# Recognising a basic helical surface on an HTH cro/C1-type domain

The surface this binder covers is a helical patch and its adjoining loops, dotted with lysines and arginines but also offering acidic, small polar and greasy side chains. It belongs to an HTH cro/C1-type domain-containing protein, from a fold family best known for binding DNA. The binder is an antibody Fv, a heavy variable domain (H:) paired with a light one (L:). Everything below, structures and outcomes alike, is computed rather than measured: likely, but unverified. Residues are numbered sequentially along each chain, not by an antibody scheme.

Target sequence: MTLATRLKERRKELKMTQVTLAELTGVSQQAINRIESGVISRPRYLLEISVALDCDPNWLLHGSQNDKKA

Starting binder sequence: VH: QVQLQQSGPGLVKPSQTLSLTCGISGDSVSSSRTWWNWLRQSPSRGLEWLGRTFGGSSPGNDYAVSMKSRITINPDTSRNQFSLQLNSVTPEDTAVYYCARERVGRYEGDVNGLAVWGRGTLVTVSS VL: QSVLTQPPSASGTPGQRVTISCSGSSSNIGGWEVNWYQQVPGKPPKLLIYYNNRRPSGVSDRFSGSKSGTSASLAISGLQSEDEADYYCEAFDGDSEAEVFGGGTKLTVL

A model of the two together, with the target as the first chain:
Amino acid sequence: MTLATRLKERRKELKMTQVTLAELTGVSQQAINRIESGVISRPRYLLEISVALDCDPNWLLHGSQNDKKA
Amino acid sequence: QVQLQQSGPGLVKPSQTLSLTCGISGDSVSSSRTWWNWLRQSPSRGLEWLGRTFGGSSPGNDYAVSMKSRITINPDTSRNQFSLQLNSVTPEDTAVYYCARERVGRYEGDVNGLAVWGRGTLVTVSS
Amino acid sequence: QSVLTQPPSASGTPGQRVTISCSGSSSNIGGWEVNWYQQVPGKPPKLLIYYNNRRPSGVSDRFSGSKSGTSASLAISGLQSEDEADYYCEAFDGDSEAEVFGGGTKLTVL
């Protein structure tokens, strides 16, 4: 799984649209869309996004050995 | 245990604003991973979702497309409640209105979905 | 018209198994989890199934849910008279960015 897929799946688990996540984080909806489409691999505001998504920022960015425990 | 107490007038005149409140006991309106929903039900339209606000310090809102031009849902942390305002009502807005609490995120031990409902408020829109 | 399609009615006799279908699309059931609600007249809906097939505490294991493709199903085994109620399916729709419901199924226990 990629950063793009993890972010999208976690956002959907919380029933958030990209617009809602943008509202909660102060990040533009366009920036969230660029992350979810794979255009951005190292996003600004990773910590703000991970807080809004209630997940580990390292899991969000890298995925790998630790699951996304809230 | 979480409970929801609805209040507001049961009769509203056409073109006026329908205003309802949903008080929360046993939880906080700012509780994380929680959506606070408004719905309504009528014989002609069935069960209809109107919108919701996300708990936390910065609210995020989702509204039904058919309602976006007329609806506002606001949390009130000082009174631990959330409100519905629906502008420019017509008789087609006559329904039983419900508030409901929705937990999200798939955490162990949490029930997701609309698990806690208010008792409902019949609102009649009539001259 | 409701976004999700349910049969308007269903029936069975005590002890039978009854299923209630819920048909949607790729934008809702195909991509999002399905919940089910039971409603007895005069009361608000009660959550019966969430995340396609999970039961809240206090809901009988006679109720089960499943999902395949863009359709979902609620099954009630060992039908009892108190199961007579309206049943609704629900899912988020990613295209409309809204929760959508079925039109409801009135279950009669004969």
């Amino acid at each position: 799984m990629t950063l793009a897929t993890r972010l999208k799946e976690r956002r959907k688990e919380l029933k958030m649209t990209q617009v809602t996540l943008a509202e909660l984080t102060g990040v533009s909806q366009q920036a969230i869309n660029r992350i979810e489409s794979g255009v951005i691999s190292r996003p600004r505001y990773l910590l703000e996004i991970s807080v809004a998504l209630d997940c580990d920022p390292n899991w969000l960015l890298h995925g790998s050995q630790n699951d996304k425990k809230a | 245990q979480v409970q929801l107490q609805q209040s507001g007038p049961g009769l509203v005149k056409p073109s006026q604003t329908l205003s309802l409140t949903c008080g929360i006991s046993g939880d906080s309106v700012s509780s994380s991973r929680t959506w606070w929903n408004w719905l309504r039900q009528s014989p002609s339209r069935g069960l209809e979702w109107l919108g919701r606000t996300f708990g936390g310090s910065s609210p995020g809102n989702d509204y039904a497309v058919s309602m976006k031009s007329r609806i506002t849902i606001n949390p009130d942390t000082s009174r631990n409640q959330f409100s519905l305002q629906l502008n420019s009502v017509t008789p087609e807005d006559t329904a039983v209105y419900y508030c409901a609490r929705e937990r999200v995120g798939r955490y162990e031990g949490d029930v997701n979905g609309l698990a806690v409902w208010g008792r409902g408020t019949l609102v009649t829109v009539s001259s | 018209q409701s976004v999700l399609t349910q049969p308007p009615s269903a029936s069975g006799t005590p002890g039978q198994r009854v299923t209630i279908s819920c048909s949607g699309s790729s934008s809702n059931i195909g991509g999002w989890e399905v919940n089910w609600y039971q409603q007895v007249p005069g009361k608000p809906p009660k959550l019966l199934i969430y995340y396609n097939n999970r039961r809240p505490s206090g809901v009988s294991d006679r109720f089960s849910g499943s999902k395949s493709g863009t359709s979902a199903s609620l099954a009630i085994s060992g039908l009892q008279s108190e199961d007579e109620a309206d049943y609704y399916c629900e899912a988020f729709d990613g295209d409309s960015e809204a929760e959508v419901f079925g039109g409801g199924t009135k279950l009669t226990v004969l």

In the starting model, H:Arg33 forms a salt bridge with target Asp54, while H:Trp35 and H:Arg52 hydrogen-bond to the backbone of target Leu14 and Lys15. H:Glu102, L:Glu90 and L:Glu99 all pair with the positive charge of target Lys15. Each candidate below is compared with the parent sequence, meaning the best design so far.

## 1. H:p.Phe54Trp

Scored H:p.Phe54Trp, in CDR-H2. Predicted verdict: gain. Phe54 rests against target Met16 and Leu24, and Trp54 keeps both neighbours. The likeliest reason is that a larger aromatic ring covers more of this greasy pocket, since the contacts themselves are unchanged in kind. Trp54 is carried forward into the parent sequence.

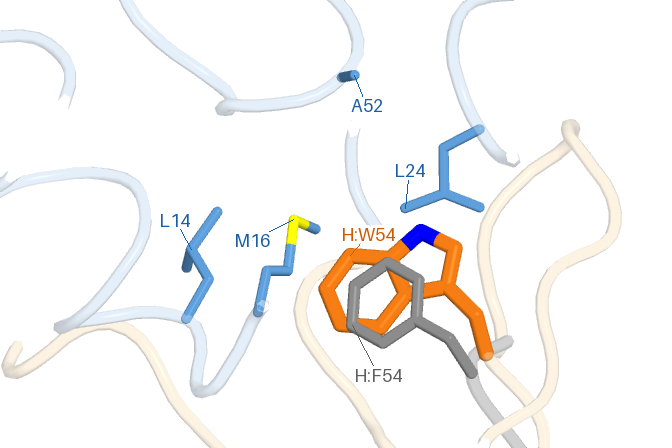
Close-up of H:p.Phe54Trp, with the old side chain in gray, the new one in orange and target residues Leu14, Met16, Leu24 and Ala52 in blue. The close-ups each come from a single predicted structure, whose polar contacts are dashed; the discussion ignores those that don't recur across predictions.

## 2. H:p.Arg52Tyr

The H:p.Arg52Tyr candidate, also in CDR-H2, looks like a much worse binder than the parent sequence, according to the model. Arg52 uses its side chain to hydrogen-bond to the backbone of target Lys15. With Tyr52 the model cannot place the complex reliably, so there are no new contacts to read. Tyrosine is shorter and uncharged, and probably cannot replace what the arginine does here. The parent keeps Arg52.

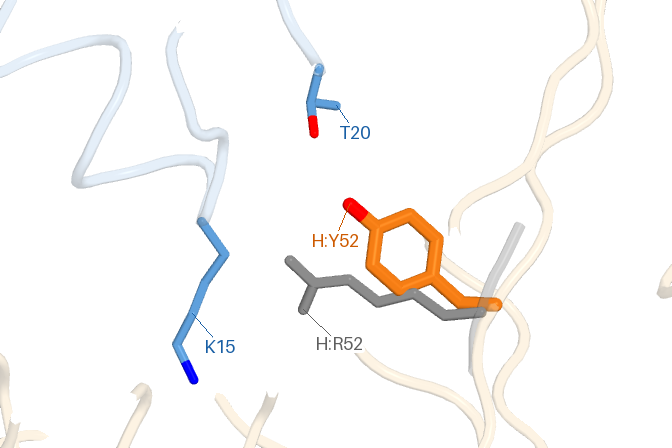
Close-up of H:p.Arg52Tyr, with the variant laid onto the earlier design's pose near target Lys15 and Thr20.

## 3. H:p.Gly60Val, H:p.Val104His and L:p.Trp32Tyr

Our model suggests that H:p.Gly60Val, H:p.Val104His and L:p.Trp32Tyr, introduced together, strongly hinder recognition of the target. In the parent, Gly60 (CDR-H2) only grazes target Glu23 and Leu24, Val104 (CDR-H3) sits against Leu14 and Lys15, and L:Trp32 (CDR-L1) lies along Lys12 and Lys15. The triple variant has no trustworthy placement. Swapping greasy valine for polar histidine beside Leu14 is one plausible cause, but three simultaneous substitutions cannot be told apart. None is kept.

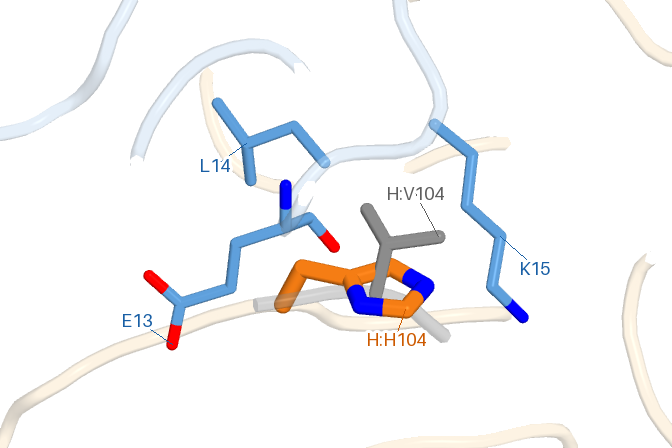
Close-up of H:p.Val104His near target Glu13, Leu14 and Lys15.

## 4. H:p.Trp35Ala, L:p.Gly31Gln and L:p.Glu97Met

Against the target, H:p.Trp35Ala, L:p.Gly31Gln and L:p.Glu97Met together make for a worse binder, by prediction. Trp35 (CDR-H1) hydrogen-bonds to the backbone of target Leu14 and covers Thr20; Ala35 reaches nothing steadily. Gln31 (CDR-L1) preserves the backbone hydrogen bond to Lys12, whereas Met97 (CDR-L3) gives up Thr17 and Val19 for a glancing touch on Thr20. The whole pose shifts, and H:Arg33 trades its salt bridge with Asp54 for one with Glu13. Alanine is probably too small to do tryptophan's work, though the loss belongs to the group. The parent stands.

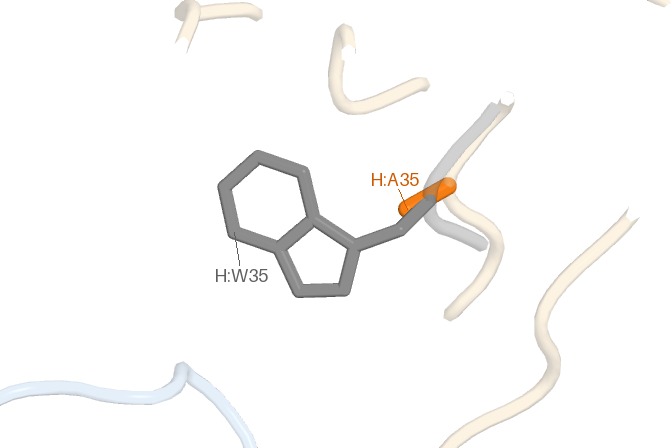
Close-up of H:p.Trp35Ala, with the old binder laid onto the new pose and no target residue close enough to be drawn.

## 5. L:p.Gly31Asp

If we introduce L:p.Gly31Asp in CDR-L1, what we should see is steady binding, as far as the model can tell. The backbone at this position hydrogen-bonds to target Lys12 with either residue. An acidic side chain might be expected to attract that lysine, but no salt bridge appears in this model, which may be why little changes. Elsewhere, H:Arg106 now lies against target Glu13. The substitution is not carried forward at this point.

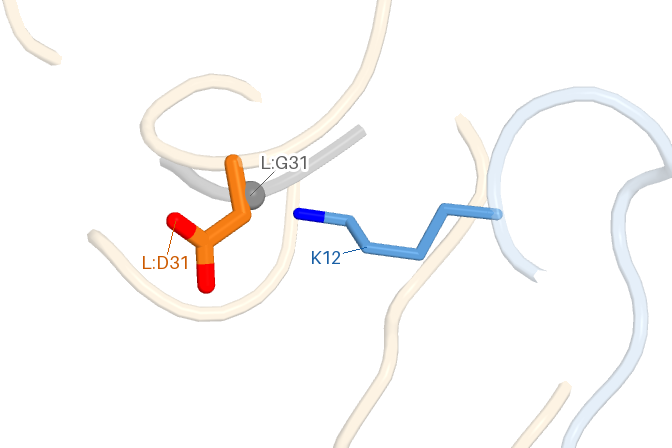
Close-up of L:p.Gly31Asp near target Lys12.

## 6. H:p.Trp54Leu and L:p.Gly31Gln

So here's the deal with the candidate pairing H:p.Trp54Leu with L:p.Gly31Gln: it is predicted to bind the target far worse. Trp54 covers target Met16 and Leu24, and L:Gly31 holds Lys12 through its backbone. Neither replacement can be placed dependably. Leucine is greasy but smaller and not aromatic, so it probably fills the Met16 and Leu24 site less well; how much Gln31 adds is unknown. Trp54 and Gly31 remain.

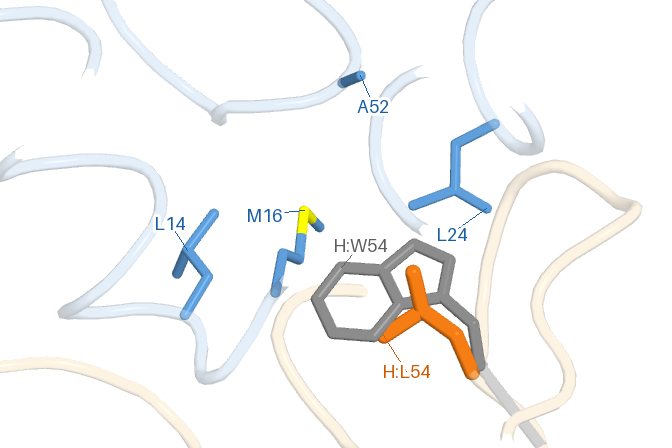
Close-up of H:p.Trp54Leu, with the variant laid onto the earlier design's pose near target Leu14, Met16, Leu24 and Ala52.

## 7. L:p.Gly31Asp and L:p.Glu97Arg

Scored L:p.Gly31Asp with L:p.Glu97Arg. Predicted verdict: gain. Asp31 keeps its backbone hydrogen bond to target Lys12 and this time adds a salt bridge to it. Arg97 (CDR-L3) stays against Thr17 and Val19, as Glu97 did, and adds a hydrogen bond to Thr20 and a salt bridge with Glu23. Because Asp31 alone made little difference, Arg97 is the likelier source of the gain: a positive charge now faces an acidic residue. This outweighs the loss of two hydrogen bonds to Arg10, from H:Gly105 and H:Tyr107. Both substitutions join the parent sequence.

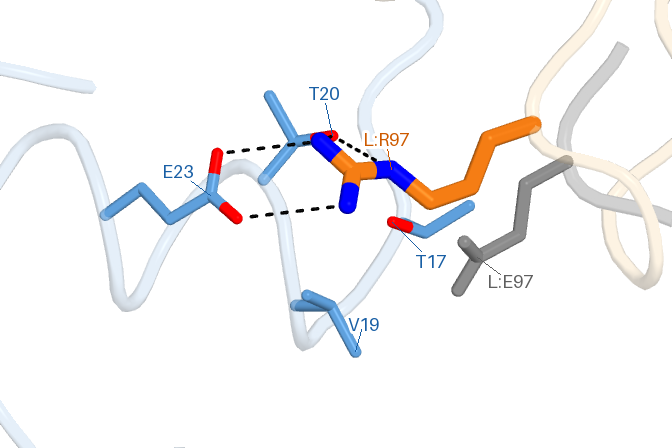
Close-up of L:p.Glu97Arg near target Thr17, Val19, Thr20 and Glu23.

## 8. H:p.Trp35Leu, H:p.Val104Ile and H:p.Glu108Gly

The candidate carrying H:p.Trp35Leu, H:p.Val104Ile and H:p.Glu108Gly looks like a far worse binder than the parent sequence in the model's ranking. Trp35 is hydrogen-bonded to the backbone of target Leu14 and rests on Thr20, Val104 touches Leu14 and Lys15, and Glu108 (CDR-H3) has no steady target contact. The variant gives no dependable pose. Leucine cannot make tryptophan's side-chain hydrogen bond, which probably hurts, but the shares of the other two are unresolved. All three are dropped.

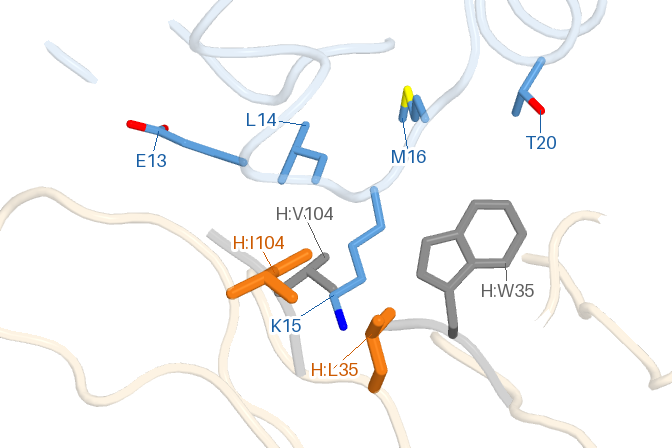
Close-up of H:p.Val104Ile and H:p.Trp35Leu near target Glu13, Leu14, Lys15, Met16 and Thr20.

## 9. H:p.Gly60Val, H:p.Arg106Phe and L:p.Trp32Tyr

Our model suggests that H:p.Gly60Val, H:p.Arg106Phe and L:p.Trp32Tyr together enhance recognition of the target. Val60 settles against Glu23 and Leu24, where glycine had only a passing touch, and Tyr32 keeps tryptophan's place along Lys12 and Lys15. Phe106 (CDR-H3) gives up Arg106's contact with Glu13 for light touches on Arg10, Glu13 and Lys68. The hydrogen bonds from H:Gly105 and H:Tyr107 to Arg10 return, while H:Asp62 loses Thr20 and L:Asp31 loses its backbone bond to Lys12. Val60's added greasy surface may help, but the gain is shared. Val60 and Tyr32 also featured in the failed trio with His104, which deepens suspicion of that histidine, although the background differs. All three substitutions are carried forward.

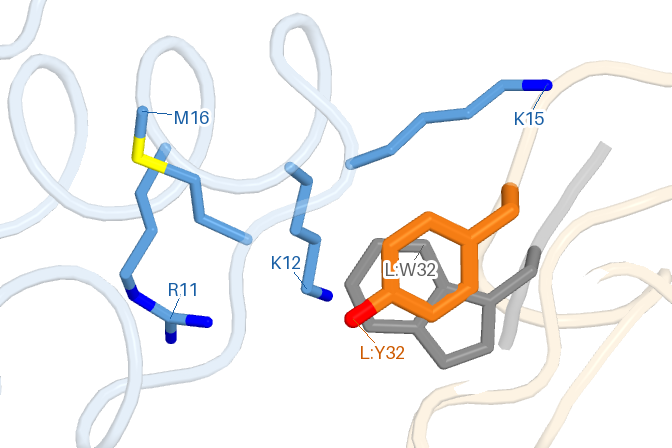
Close-up of L:p.Trp32Tyr near target Arg11, Lys12, Lys15 and Met16.

## 10. H:p.Arg33Met and H:p.Gly105Leu

Against the target, H:p.Arg33Met with H:p.Gly105Leu makes for a much worse binder, the model predicts. Met33 (CDR-H1) still touches Leu14 and Asp54 but, being uncharged, loses the salt bridge with Asp54. Gly105 (CDR-H3) hydrogen-bonds through its backbone to Arg10 and to the backbone of Glu13; Leu105 loses both and merely brushes Arg10. Either change could be costly, and the pair does not say which matters more. The parent keeps Arg33 and Gly105.

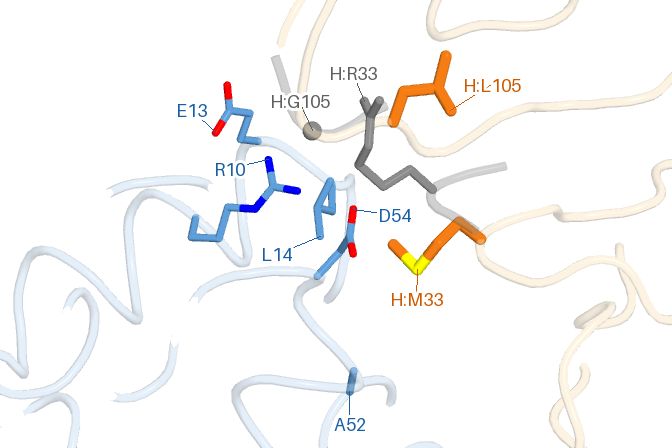
Close-up of H:p.Arg33Met and H:p.Gly105Leu near target Arg10, Glu13, Leu14, Ala52 and Asp54.

## 11. L:p.Glu99Asp

If we introduce L:p.Glu99Asp in CDR-L3, what we can expect from the model is steady binding. Glu99 forms a salt bridge with target Lys15, and so does Asp99. The negative charge is probably what counts, with the shorter side chain still able to supply it. With no clear advantage, the parent keeps Glu99.

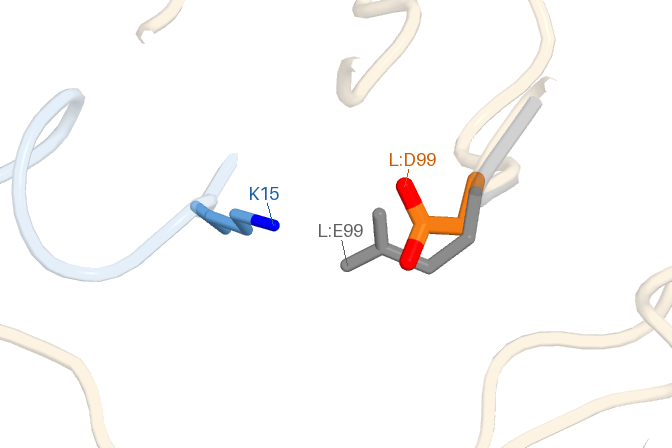
Close-up of L:p.Glu99Asp near target Lys15.

## 12. H:p.Gly105Lys

So here's the deal with the H:p.Gly105Lys candidate: it is predicted to bind the target far worse. Lys105 retains the backbone hydrogen bond to Arg10 but loses the one to the backbone of Glu13. H:Tyr107 also loses its hydrogen bond to Arg10, and new contacts from H:Trp54 and H:Phe106 do not make up the difference. As a lone substitution, this isolates the position: there is probably little room for a side chain here. Gly105 stays.

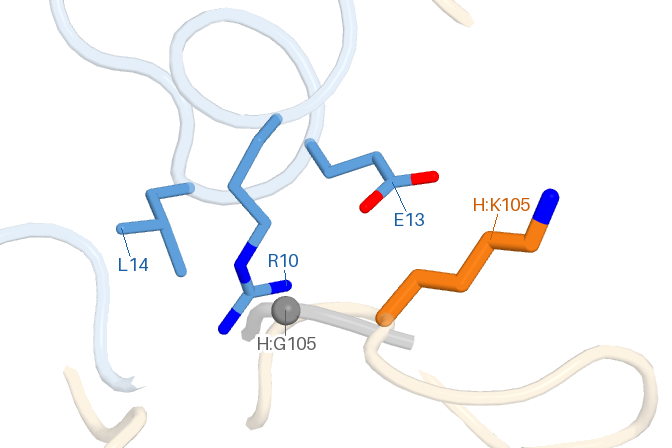
Close-up of H:p.Gly105Lys near target Arg10, Glu13 and Leu14.

## 13. H:p.Phe106Thr and L:p.Phe92Trp

Scored H:p.Phe106Thr with L:p.Phe92Trp. Predicted verdict: loss. Thr106 no longer reaches the target steadily, whereas Phe106 lightly touched Arg10, Glu13 and Lys68. Trp92 (CDR-L3) remains against Lys15, just as Phe92 was. Around them, L:Glu33 gains a salt bridge with Lys15, but H:Glu102 and L:Tyr32 lose contact with that lysine. Threonine's smaller, non-aromatic side chain may contribute, yet the contacts do not settle the cause. Neither substitution is adopted.

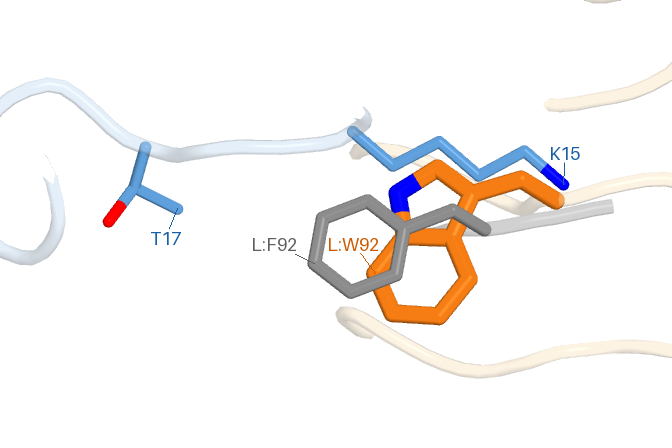
Close-up of L:p.Phe92Trp near target Lys15 and Thr17.

## 14. H:p.Val104Thr, H:p.Gly105Gln and H:p.Phe106Tyr

The candidate with H:p.Val104Thr, H:p.Gly105Gln and H:p.Phe106Tyr looks like a far worse binder than the parent sequence, on the model's prediction. Tyr106 gains hydrogen bonds to the backbone of Lys69 and Ala70. Thr104, however, keeps Leu14 but not Lys15, and Gln105 loses the backbone bond to Glu13. H:Tyr107 also lets go of Arg10 and the backbone of Asp54. Filling the glycine position probably hurts again, as it did with lysine, though the trio cannot be separated. The parent is unchanged.

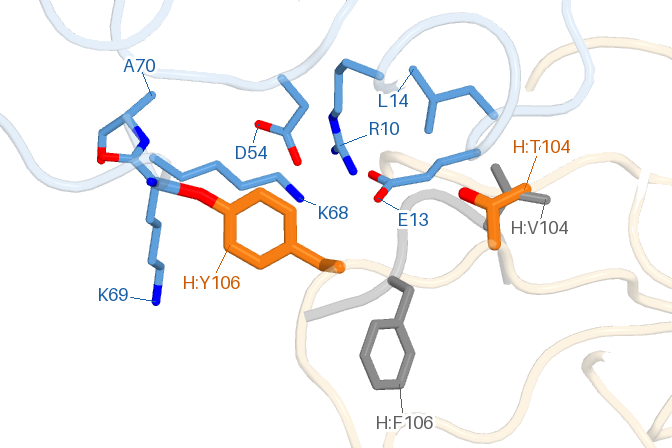
Close-up of H:p.Phe106Tyr and H:p.Val104Thr near target Arg10, Glu13, Leu14, Asp54, Lys68, Lys69 and Ala70.

## 15. H:p.Phe106Asn, L:p.Tyr32Glu and L:p.Phe92Glu

Our model suggests that H:p.Phe106Asn, L:p.Tyr32Glu and L:p.Phe92Glu together strongly hinder recognition of the target. On paper there are gains: Asn106 hydrogen-bonds to Glu13, and Glu32 forms a salt bridge with Lys12. But Glu32 loses Lys15, Glu92 hardly meets it, and L:Arg97 loses both Thr20 and Glu23. Two aromatic faces against Lys15 are gone, and added negative charge probably does not replace them. None of the three is kept.

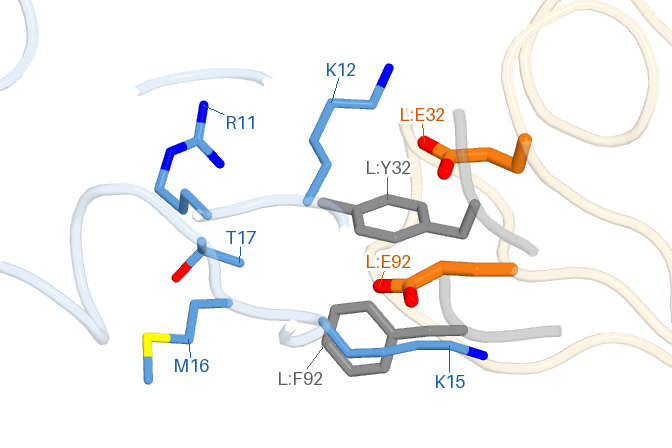
Close-up of L:p.Tyr32Glu and L:p.Phe92Glu near target Arg11, Lys12, Lys15, Met16 and Thr17.

## The final design

The best design overall is the candidate that brought in H:Val60, H:Phe106 and L:Tyr32, on top of H:Trp54, L:Asp31 and L:Arg97. It is predicted to bind far better than the starting sequence, and its interface is modelled with confidence.

Final binder sequence: VH: QVQLQQSGPGLVKPSQTLSLTCGISGDSVSSSRTWWNWLRQSPSRGLEWLGRTWGGSSPVNDYAVSMKSRITINPDTSRNQFSLQLNSVTPEDTAVYYCARERVGFYEGDVNGLAVWGRGTLVTVSS VL: QSVLTQPPSASGTPGQRVTISCSGSSSNIGDYEVNWYQQVPGKPPKLLIYYNNRRPSGVSDRFSGSKSGTSASLAISGLQSEDEADYYCEAFDGDSRAEVFGGGTKLTVL

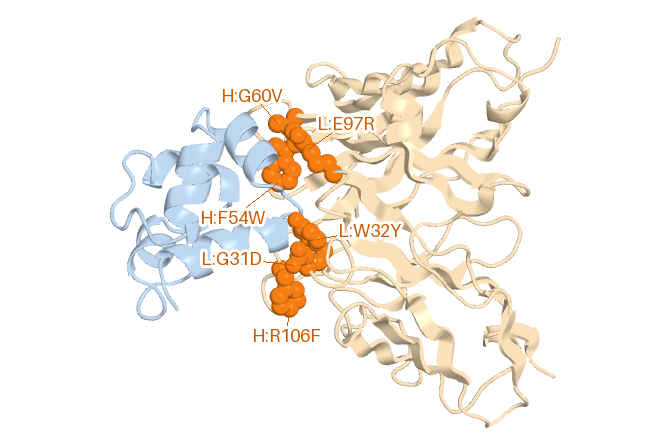
The whole final complex, with the target in pale blue, the binder in pale orange and the side chains that differ from the start as orange spheres.

## What this target wants from a binder

The predictions favor a binder that matches charge at the edges and greasy surface in between. On the heavy chain, position 54 favors a large aromatic, ideally tryptophan, over Met16 and Leu24. Arg52 should stay, since tyrosine alone is predicted to be very costly. Gly105 should stay glycine: lysine fails alone, and leucine and glutamine appear only in losing groups.

Other heavy-chain lessons are less certain because edits came together. Trp35 and Arg33 look worth keeping, the first for Leu14 and Thr20, the second for its salt bridge with Asp54. Val104 has no successful replacement among histidine, isoleucine and threonine. Val60 and Phe106 belong to a winning group, but their separate values are unknown.

On the light chain, acidic residues suit Lys15, and position 99 accepts glutamate or aspartate. Arginine at 97 suits Glu23 and Thr20. Position 31 tolerates glycine or aspartate. Positions 32 and 92 seem to prefer aromatics beside Lys15, though tryptophan at 92 was tried only in a losing pair. What to avoid, then, is a side chain at Gly105, loss of the Arg52 hydrogen bond, and, more tentatively, trading aromatics for acids simply because lysines are near.